Designing a nanobody against a Bacillota alpha/beta hydrolase

This site on an alpha/beta hydrolase from Bacillota poses a problem of mixed chemistry. Aromatic and aliphatic side chains on helices and strands lie beside charged loops, so a binder must cover nonpolar surface without burying polar groups unpaired.

Target sequence: MKTTKFYLAKIPVIIWSVESDKVFIYVHGKMSNKESAKLFASIAQSRGYQTISFDLPEHGERKDENYRCNVFNGVFDLRQISAYALANWKTVSLYACSLGAYFSLQAYKDCINCRYGISYQKYV

Starting nanobody (VHH): QVQLVESGGGLVQAGDSLRLACAASGIIFSLSAIGWFRQAPGKEREYIARIGMNGGTTYYADSVKGRYTISRDNAKNTAYLQMNSLKPEDTANYYCAAFAVTESGGTDSPFNYWGQGTQVTVSS

Predicted complex (target, then binder):
Amino acid sequence: MKTTKFYLAKIPVIIWSVESDKVFIYVHGKMSNKESAKLFASIAQSRGYQTISFDLPEHGERKDENYRCNVFNGVFDLRQISAYALANWKTVSLYACSLGAYFSLQAYKDCINCRYGISYQKYV
Amino acid sequence: QVQLVESGGGLVQAGDSLRLACAASGIIFSLSAIGWFRQAPGKEREYIARIGMNGGTTYYADSVKGRYTISRDNAKNTAYLQMNSLKPEDTANYYCAAFAVTESGGTDSPFNYWGQGTQVTVSS
Repeated sequence: MKTTKFYLAKIPVIIWSVESDKVFIYVHGKMSNKESAKLFASIAQSRGYQTISFDLPEHGERKDENYRCNVFNGVFDLRQISAYALANWKTVSLYACSLGAYFSLQAYKDCINCRYGISYQKYV
Repeated sequence: QVQLVESGGGLVQAGDSLRLACAASGIIFSLSAIGWFRQAPGKEREYIARIGMNGGTTYYADSVKGRYTISRDNAKNTAYLQMNSLKPEDTANYYCAAFAVTESGGTDSPFNYWGQGTQVTVSS
């Protein structure tokens, strides 16, 4: 599966799969990282979606930062990833696990019905 | 350092065309969405066009749809705004903007970078 790795400011990011008009933002859970999206991304690819995943504060490449994994920092980072996704894809959806789901609900509480929903559904 | 430099502005008459260019350096251009904004004197900045990283996803404001065409050349790290059928109400400073997308990470830079602007003046 094609992967592209880069940084949005300090946020480590992976884009998964070949180019498409549709993307899932994958928000990993506690004790996880951006690479944990691999299985989800392969299922999403079979449905014509790319996936974008990133490391939450204190996770993955960010273990040595003074940037704590709290609601303020998690929501801020997710808003930056969301802005990037909305600028590059026609359709943006969210898949979020555990801690990632909590940050997602806080980030989108005023806009949750405008552009995308929160989903725990598997894509088979 | 991230730099965005707009060019191609000038004084033209109603009905004329202009082509603006936005030359970028210090970012991974191929992974960046490029937007065009304009600001007329005494008005708020208006978001008028965007092109996604692959060139396949575009946005146009209703005020310019059908008259303006955004494009990109990733080999030259440059985005273009072709402006046709210009009207006096199109008179403004035109700015391009991009997200800070880098290979090395660790920057504290703002997520949106802006050029200095190029003036377009359309006389009747």

All structures and binding effects here are model predictions, and experiments might show otherwise. Numbering is sequential along each chain and follows no antibody scheme. Each round applies changes to the incumbent, the best binder so far.

Round 1 makes Ser32Arg in CDR1, where the serine grazes target Asn88. Predicted affinity falls sharply relative to the starting design, and no reliable pose emerges. Arginine may be too bulky here.

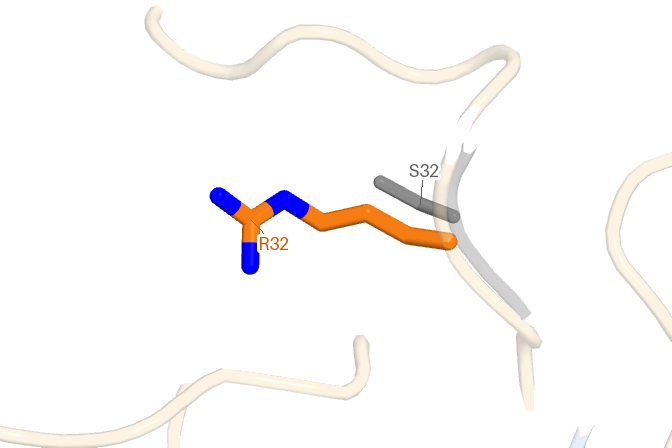
Ser32Arg, with the old side chain gray and the new one orange; target residues, blue in other close-ups, are too distant to draw. The close-ups each come from a single predicted structure, whose polar contacts are dashed; some don't hold up in repeat predictions, and the text doesn't count them.

Round 2 makes Val101Phe/Thr102Met/Ser109Trp/Phe111Arg in CDR3. Val101 rests against target Phe6 and Tyr84, Thr102 brushes target Tyr7, and the others lack steady contacts. The variant's modelled binding greatly underperforms the incumbent's. In a shifted pose, Phe101 trades target Tyr84 for Leu8, Trp109 meets target Leu8 and Gln80, and binder Arg50 leaves target Ala87. The larger rings may displace the binder from the helix.

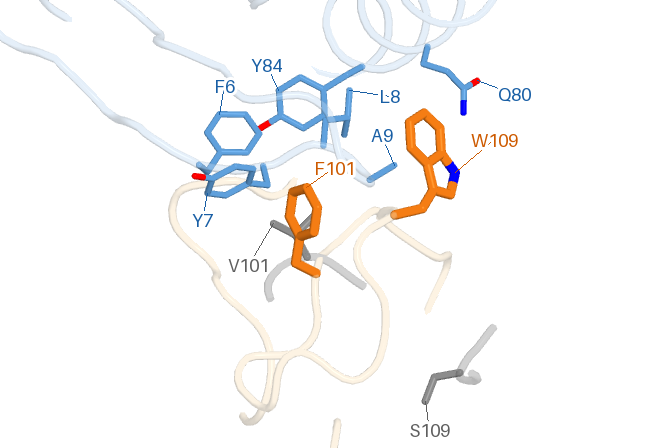
Val101Phe and Ser109Trp near target Phe6, Leu8, Gln80 and Tyr84.

Round 3 makes Ile28Gly/Ala33Lys/Gly52Phe/Gly106Ala across the CDRs. Ala33 sits against target Ala87, Gly52 grazes target Ala87 and Asn88, Gly106 skims target Ala9 and Lys10, and Ile28 has no steady partner. The variant is predicted to be a far weaker binder than the incumbent, with no dependable pose. Lysine and phenylalanine may crowd the helix, though neither is tested alone.

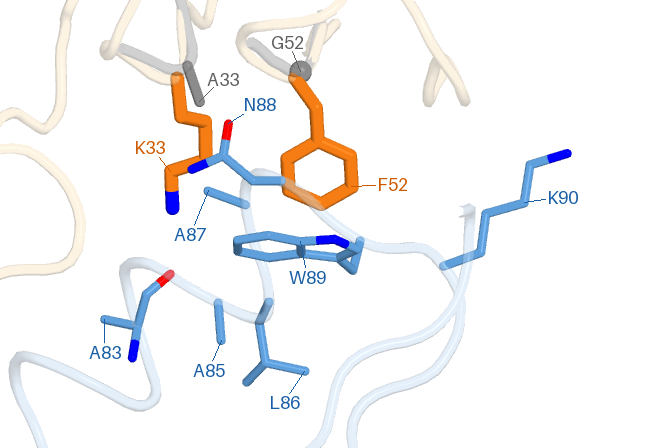
Ala33Lys and Gly52Phe overlaid on the earlier pose, near target Ala87 and Asn88.

Round 4 makes Arg50Met/Thr102Ser/Ser104Tyr/Phe111Tyr. Arg50 in CDR2 hydrogen-bonds to the backbone of target Ala87, while the three CDR3 residues make little or no contact. When modelled, this binder underperforms the incumbent. Met50 still touches Ala87 but loses the hydrogen bond, a plausible cost, and Tyr111 only brushes target Gln80 and Ala83.

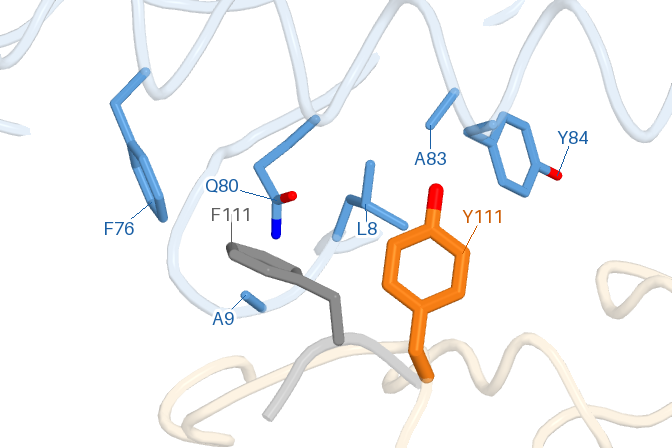
Phe111Tyr near target Gln80 and Ala83.

Round 5 makes Ser32Asp/Gly52Ser/Met53Leu/Gly106Asp. Met53 in CDR2 lies against target Ile15, Asn88 and Trp89, and its backbone bonds to Asn88; the others touch lightly. Computed binding is severely impaired, and the pose is uncertain. Crowding near target Asn88 is possible, but no single change can be blamed.

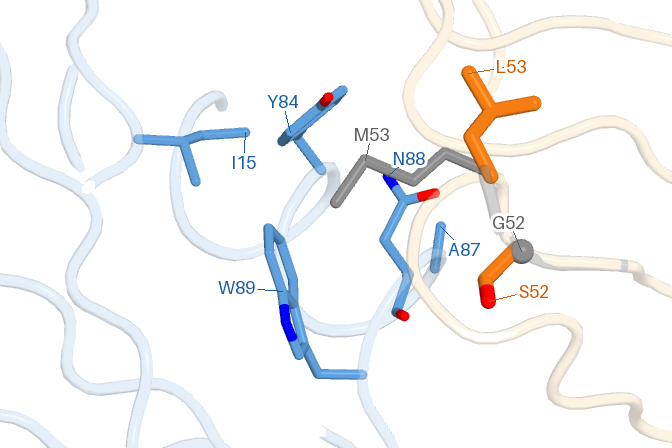
Met53Leu and Gly52Ser overlaid on the earlier pose, near target Ile15, Asn88 and Trp89.

Round 6 makes Thr57Met in CDR2, where threonine contacts target Asn88, Trp89 and Lys90. Predicted affinity stands about level with that of the incumbent, which stays. Methionine keeps those partners. Binder Pro110 gains target Leu8, perhaps offsetting losses that include binder Arg50's hydrogen bond.

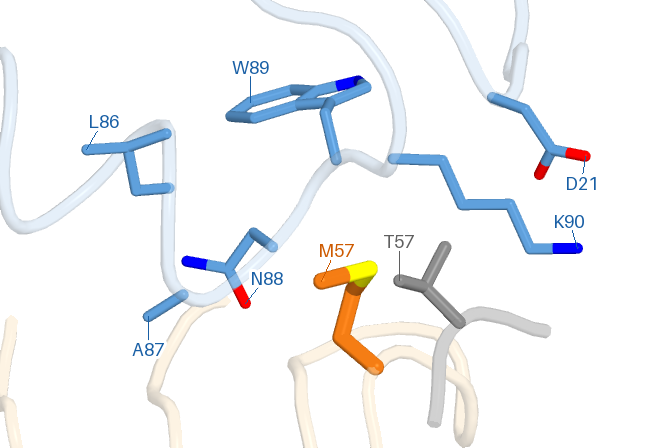
Thr57Met beside target Asn88, Trp89 and Lys90.

Round 7 makes Ser32Leu/Ala33Ile/Phe99Val/Ala100Val. The CDR1 pair adjoins target Ala87 and Asn88, Phe99 in CDR3 covers target Ala83 and Tyr84, and Ala100 has no steady contact. Expected affinity drops steeply against the incumbent, leaving no trustworthy pose. Adding bulk in CDR1 while removing the ring may spoil the fit along the helix.

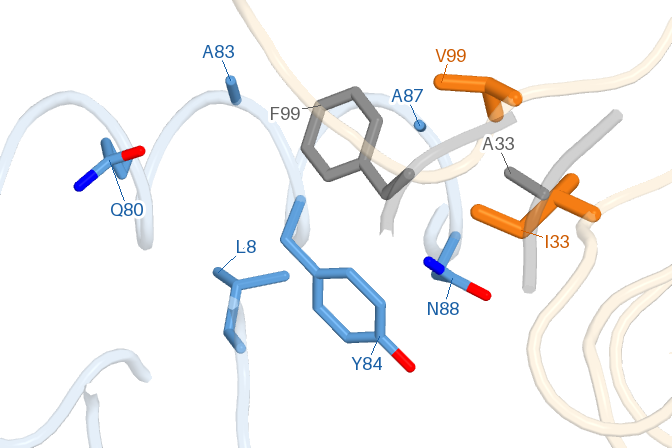
Ala33Ile and Phe99Val near target Ala83, Tyr84 and Ala87.

Round 8 makes Thr57Asp, again beside target Asn88, Trp89 and Lys90. The variant's predicted binding underperforms the incumbent's. Aspartate keeps these contacts and adds a hydrogen bond to the Lys90 backbone, so contacts do not explain the loss. Stripping water from the carboxylate may cost more than the bond returns.

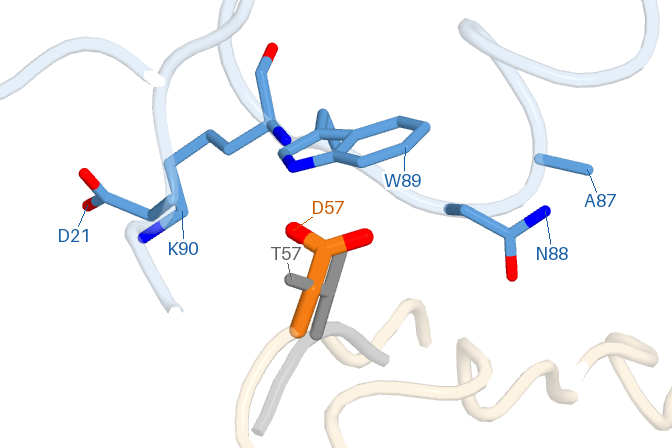
Thr57Asp near target Asp21, Asn88, Trp89 and Lys90.

Round 9 makes Ala33Val/Met53Thr/Ser104Val/Thr107Arg. Ala33 meets target Ala87, Met53 covers target Ile15, Asn88 and Trp89, Thr107 grazes target Ala9, and Ser104 has no steady partner. The variant is modelled as a much weaker binder than the incumbent and cannot be placed reliably. Side chains that branch close to the backbone may fit poorly at binder positions 33 and 53.

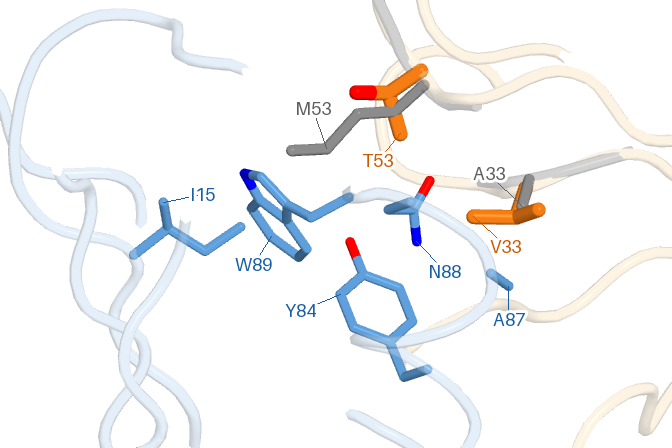
Met53Thr and Ala33Val overlaid on the earlier pose, near target Ile15, Ala87 and Trp89.

Round 10 makes Gly106Asp in CDR3, where glycine skims target Ala9 and Lys10. On computed binding, it outperforms the incumbent and replaces it. Asp106 has no steady contact; elsewhere binder Asn54 gains a hydrogen bond to target Glu19, while binder Ala33, Met53 and Thr57 lose some packing. The benefit may be indirect, through loop shape or attraction to Lys10. Round 5's loss therefore probably came from its other changes.

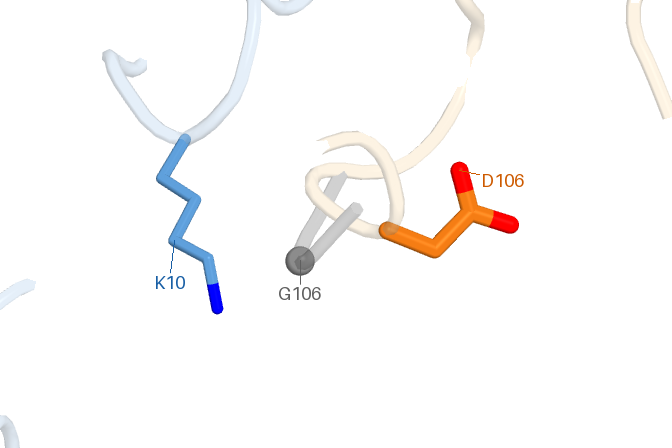
Gly106Asp near target Lys10.

Round 11 makes Phe99Tyr/Ser104Phe/Gly105Trp/Thr107Tyr. Phe99 now contacts target Leu8, Ala83 and Tyr84, and the others graze the target around Ala9. Predicted binding is badly impaired. The pose moves, with Trp105 against target Ala9 and Lys10 and Tyr107 against target Ala9 and Phe76. Binder Thr102 loses its backbone bond with target Tyr7, and binder Asp108 its salt bridge with Lys10. Aromatic packing may not repay those polar losses.

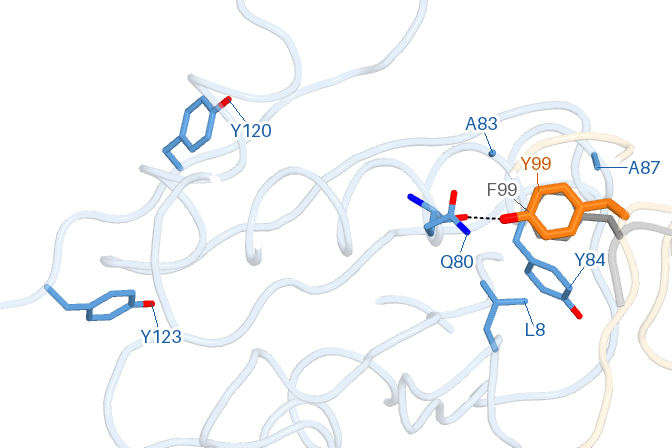
Phe99Tyr among target Leu8, Gln80, Ala83 and Tyr84.

Round 12 makes Phe99Tyr alone, starting from the same contacts. Modelled affinity stands below the incumbent's. Tyrosine keeps the packing and, as in round 11, bonds to the backbone of target Gln80, but binder Asp108 again loses its salt bridge. Accommodating the hydroxyl may disturb CDR3.

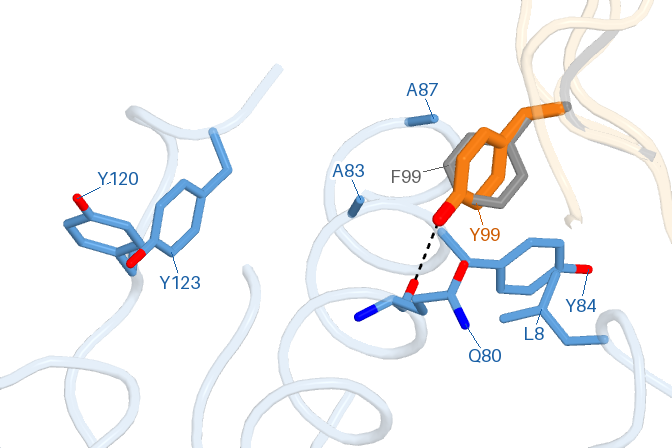
Phe99Tyr near target Gln80, Tyr84 and Tyr120.

Round 13 makes Arg50Asn, where arginine leans on target Ala87 and bonds to its backbone. Predicted affinity increases over the incumbent's, and the change is kept alongside Gly106Asp. Asparagine preserves the bond in a shifted pose. Binder Ala33 and Met53 regain target Ala87 and Ile15, respectively, and binder Asn54 switches its hydrogen bond from target Glu19 to the backbone of target Ser20. The shorter side chain may permit closer seating.

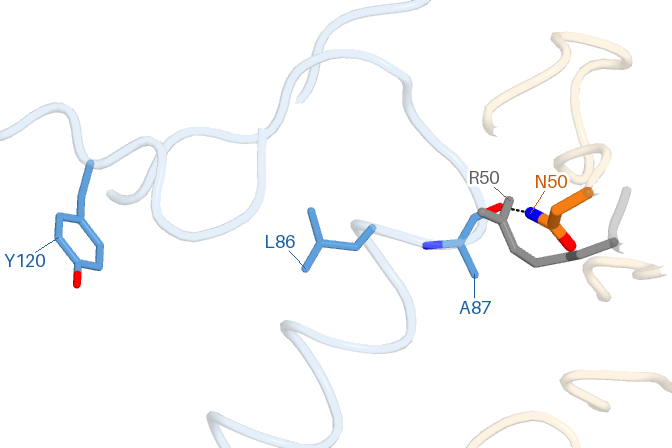
Arg50Asn near target Leu86, Ala87 and Tyr120.

Round 14 makes Phe111Tyr at a CDR3 position without steady contact. The variant's computed binding parallels the incumbent's, and the change is not kept. Tyrosine only brushes target Ala87, probably too lightly to matter.

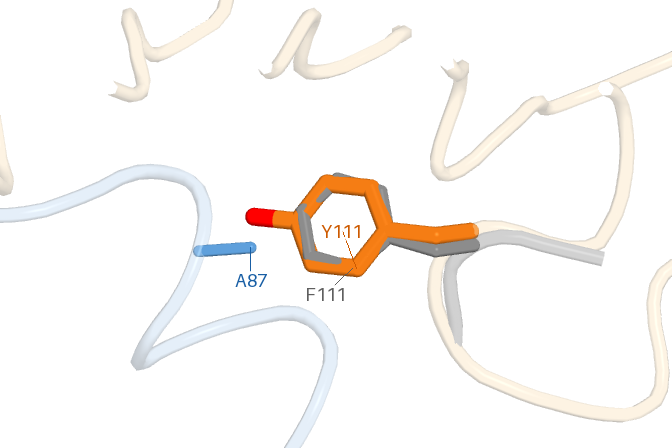
Phe111Tyr near target Ala87.

Round 15 makes Gly52Glu/Thr57Ile/Asp106Asn/Ser109Asn. Gly52 grazes target Ala87 and Asn88, Thr57 target Lys90, and Ser109 target Gln80; Asp106 has no steady partner. The variant is expected to bind far more weakly than the incumbent, and its pose is unresolved. Every replacement of Gly52 has accompanied such a loss, suggesting limited room, though always with other changes.

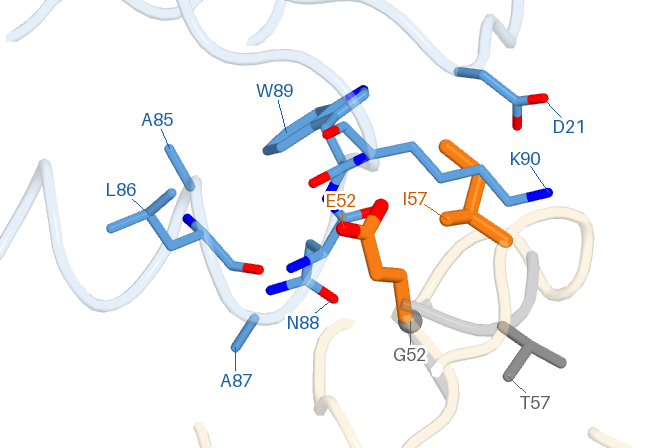
Gly52Glu and Thr57Ile overlaid on the earlier pose, near target Ala87, Asn88 and Lys90.

Round 16 makes Ser32Tyr/Asn50Asp/Thr102Asp/Pro110Tyr. Asn50 bonds to the backbone of target Ala87, Ser32 and Pro110 brush target Asn88 and Ala83, and Thr102 lacks steady contact. In prediction, this binder greatly underperforms the incumbent, with no credible pose. Aspartate cannot donate a hydrogen bond as asparagine does, and Tyr32 adds bulk; either could contribute.

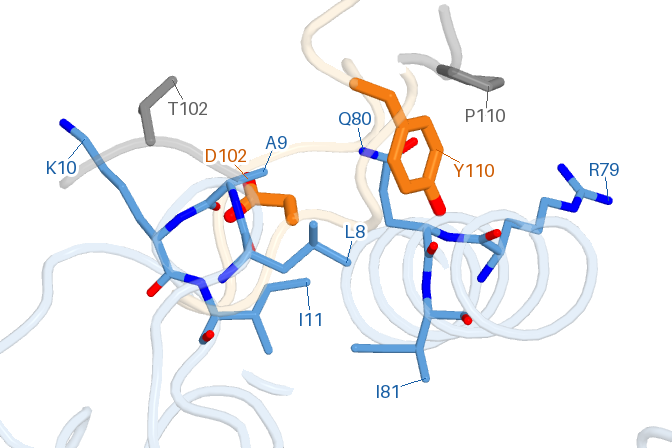
Pro110Tyr and Thr102Asp overlaid on the earlier pose, near target Leu8, Ala9 and Gln80.

Round 17 makes Met53Leu/Gly105Arg/Thr107Lys/Asp108Asn. Met53 covers target Ile15, Asn88 and Trp89, and Gly105 pairs with the backbone of target Lys10. Thr107 grazes target Ala9 and Gln80, and the Asp108 backbone bonds to Gln80. Predicted binding is improved, and this variant becomes the incumbent. In a shifted pose, Arg105 lies along target Tyr7 and Lys10, bonds to the backbone of target Glu61 and forms a salt bridge with target Glu65, which Lys107 also touches. Leu53 keeps Asn88 and Trp89, while Asn108 has no steady contact. Matching the acidic loop with positive charge plausibly helps, although no change is isolated.

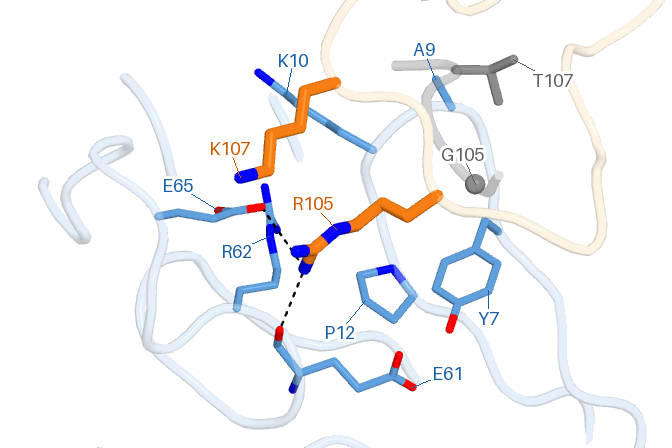
Gly105Arg and Thr107Lys near target Tyr7, Lys10, Glu61 and Glu65.

The best design carries Arg50Asn/Met53Leu/Gly105Arg/Gly106Asp/Thr107Lys/Asp108Asn and is predicted to bind far better than the start.

Final sequence: QVQLVESGGGLVQAGDSLRLACAASGIIFSLSAIGWFRQAPGKEREYIANIGLNGGTTYYADSVKGRYTISRDNAKNTAYLQMNSLKPEDTANYYCAAFAVTESRDKNSPFNYWGQGTQVTVSS

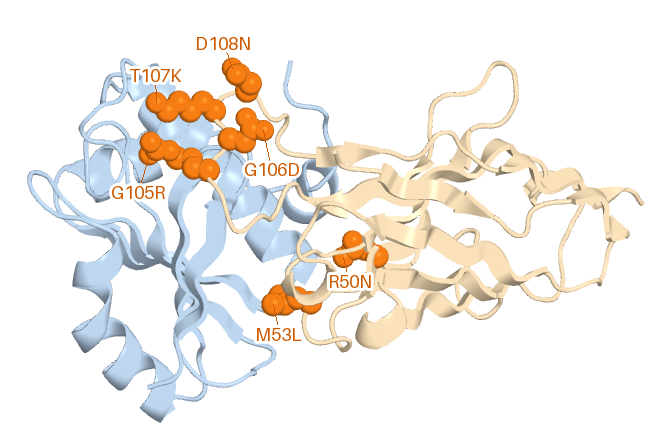
The final complex, with the target pale blue, the binder pale orange and side chains that differ from the start as orange spheres.

The predictions favor nonpolar side chains at binder Leu31, Phe99 and Val101, covering target Phe6, Leu8 and Tyr84, with binder Phe111 joining near target Ile11 and Phe76 in the final pose. Around target Ala87 to Trp89, they favor small residues at binder positions 32, 33 and 52, a short hydrogen-bond donor at 50, and leucine or methionine at 53. In CDR3 they favor aspartate at 106, backbone pairing with target Tyr7, Ala9 and Lys10, and probably positive charges at 105 and 107 facing target Glu65.

They disfavor aspartate at binder position 57, tyrosine at 99 and arginine at 32. Less certainly, since the changes came in groups, they also disfavor bulk at 33 and 52 and several added aromatics in CDR3.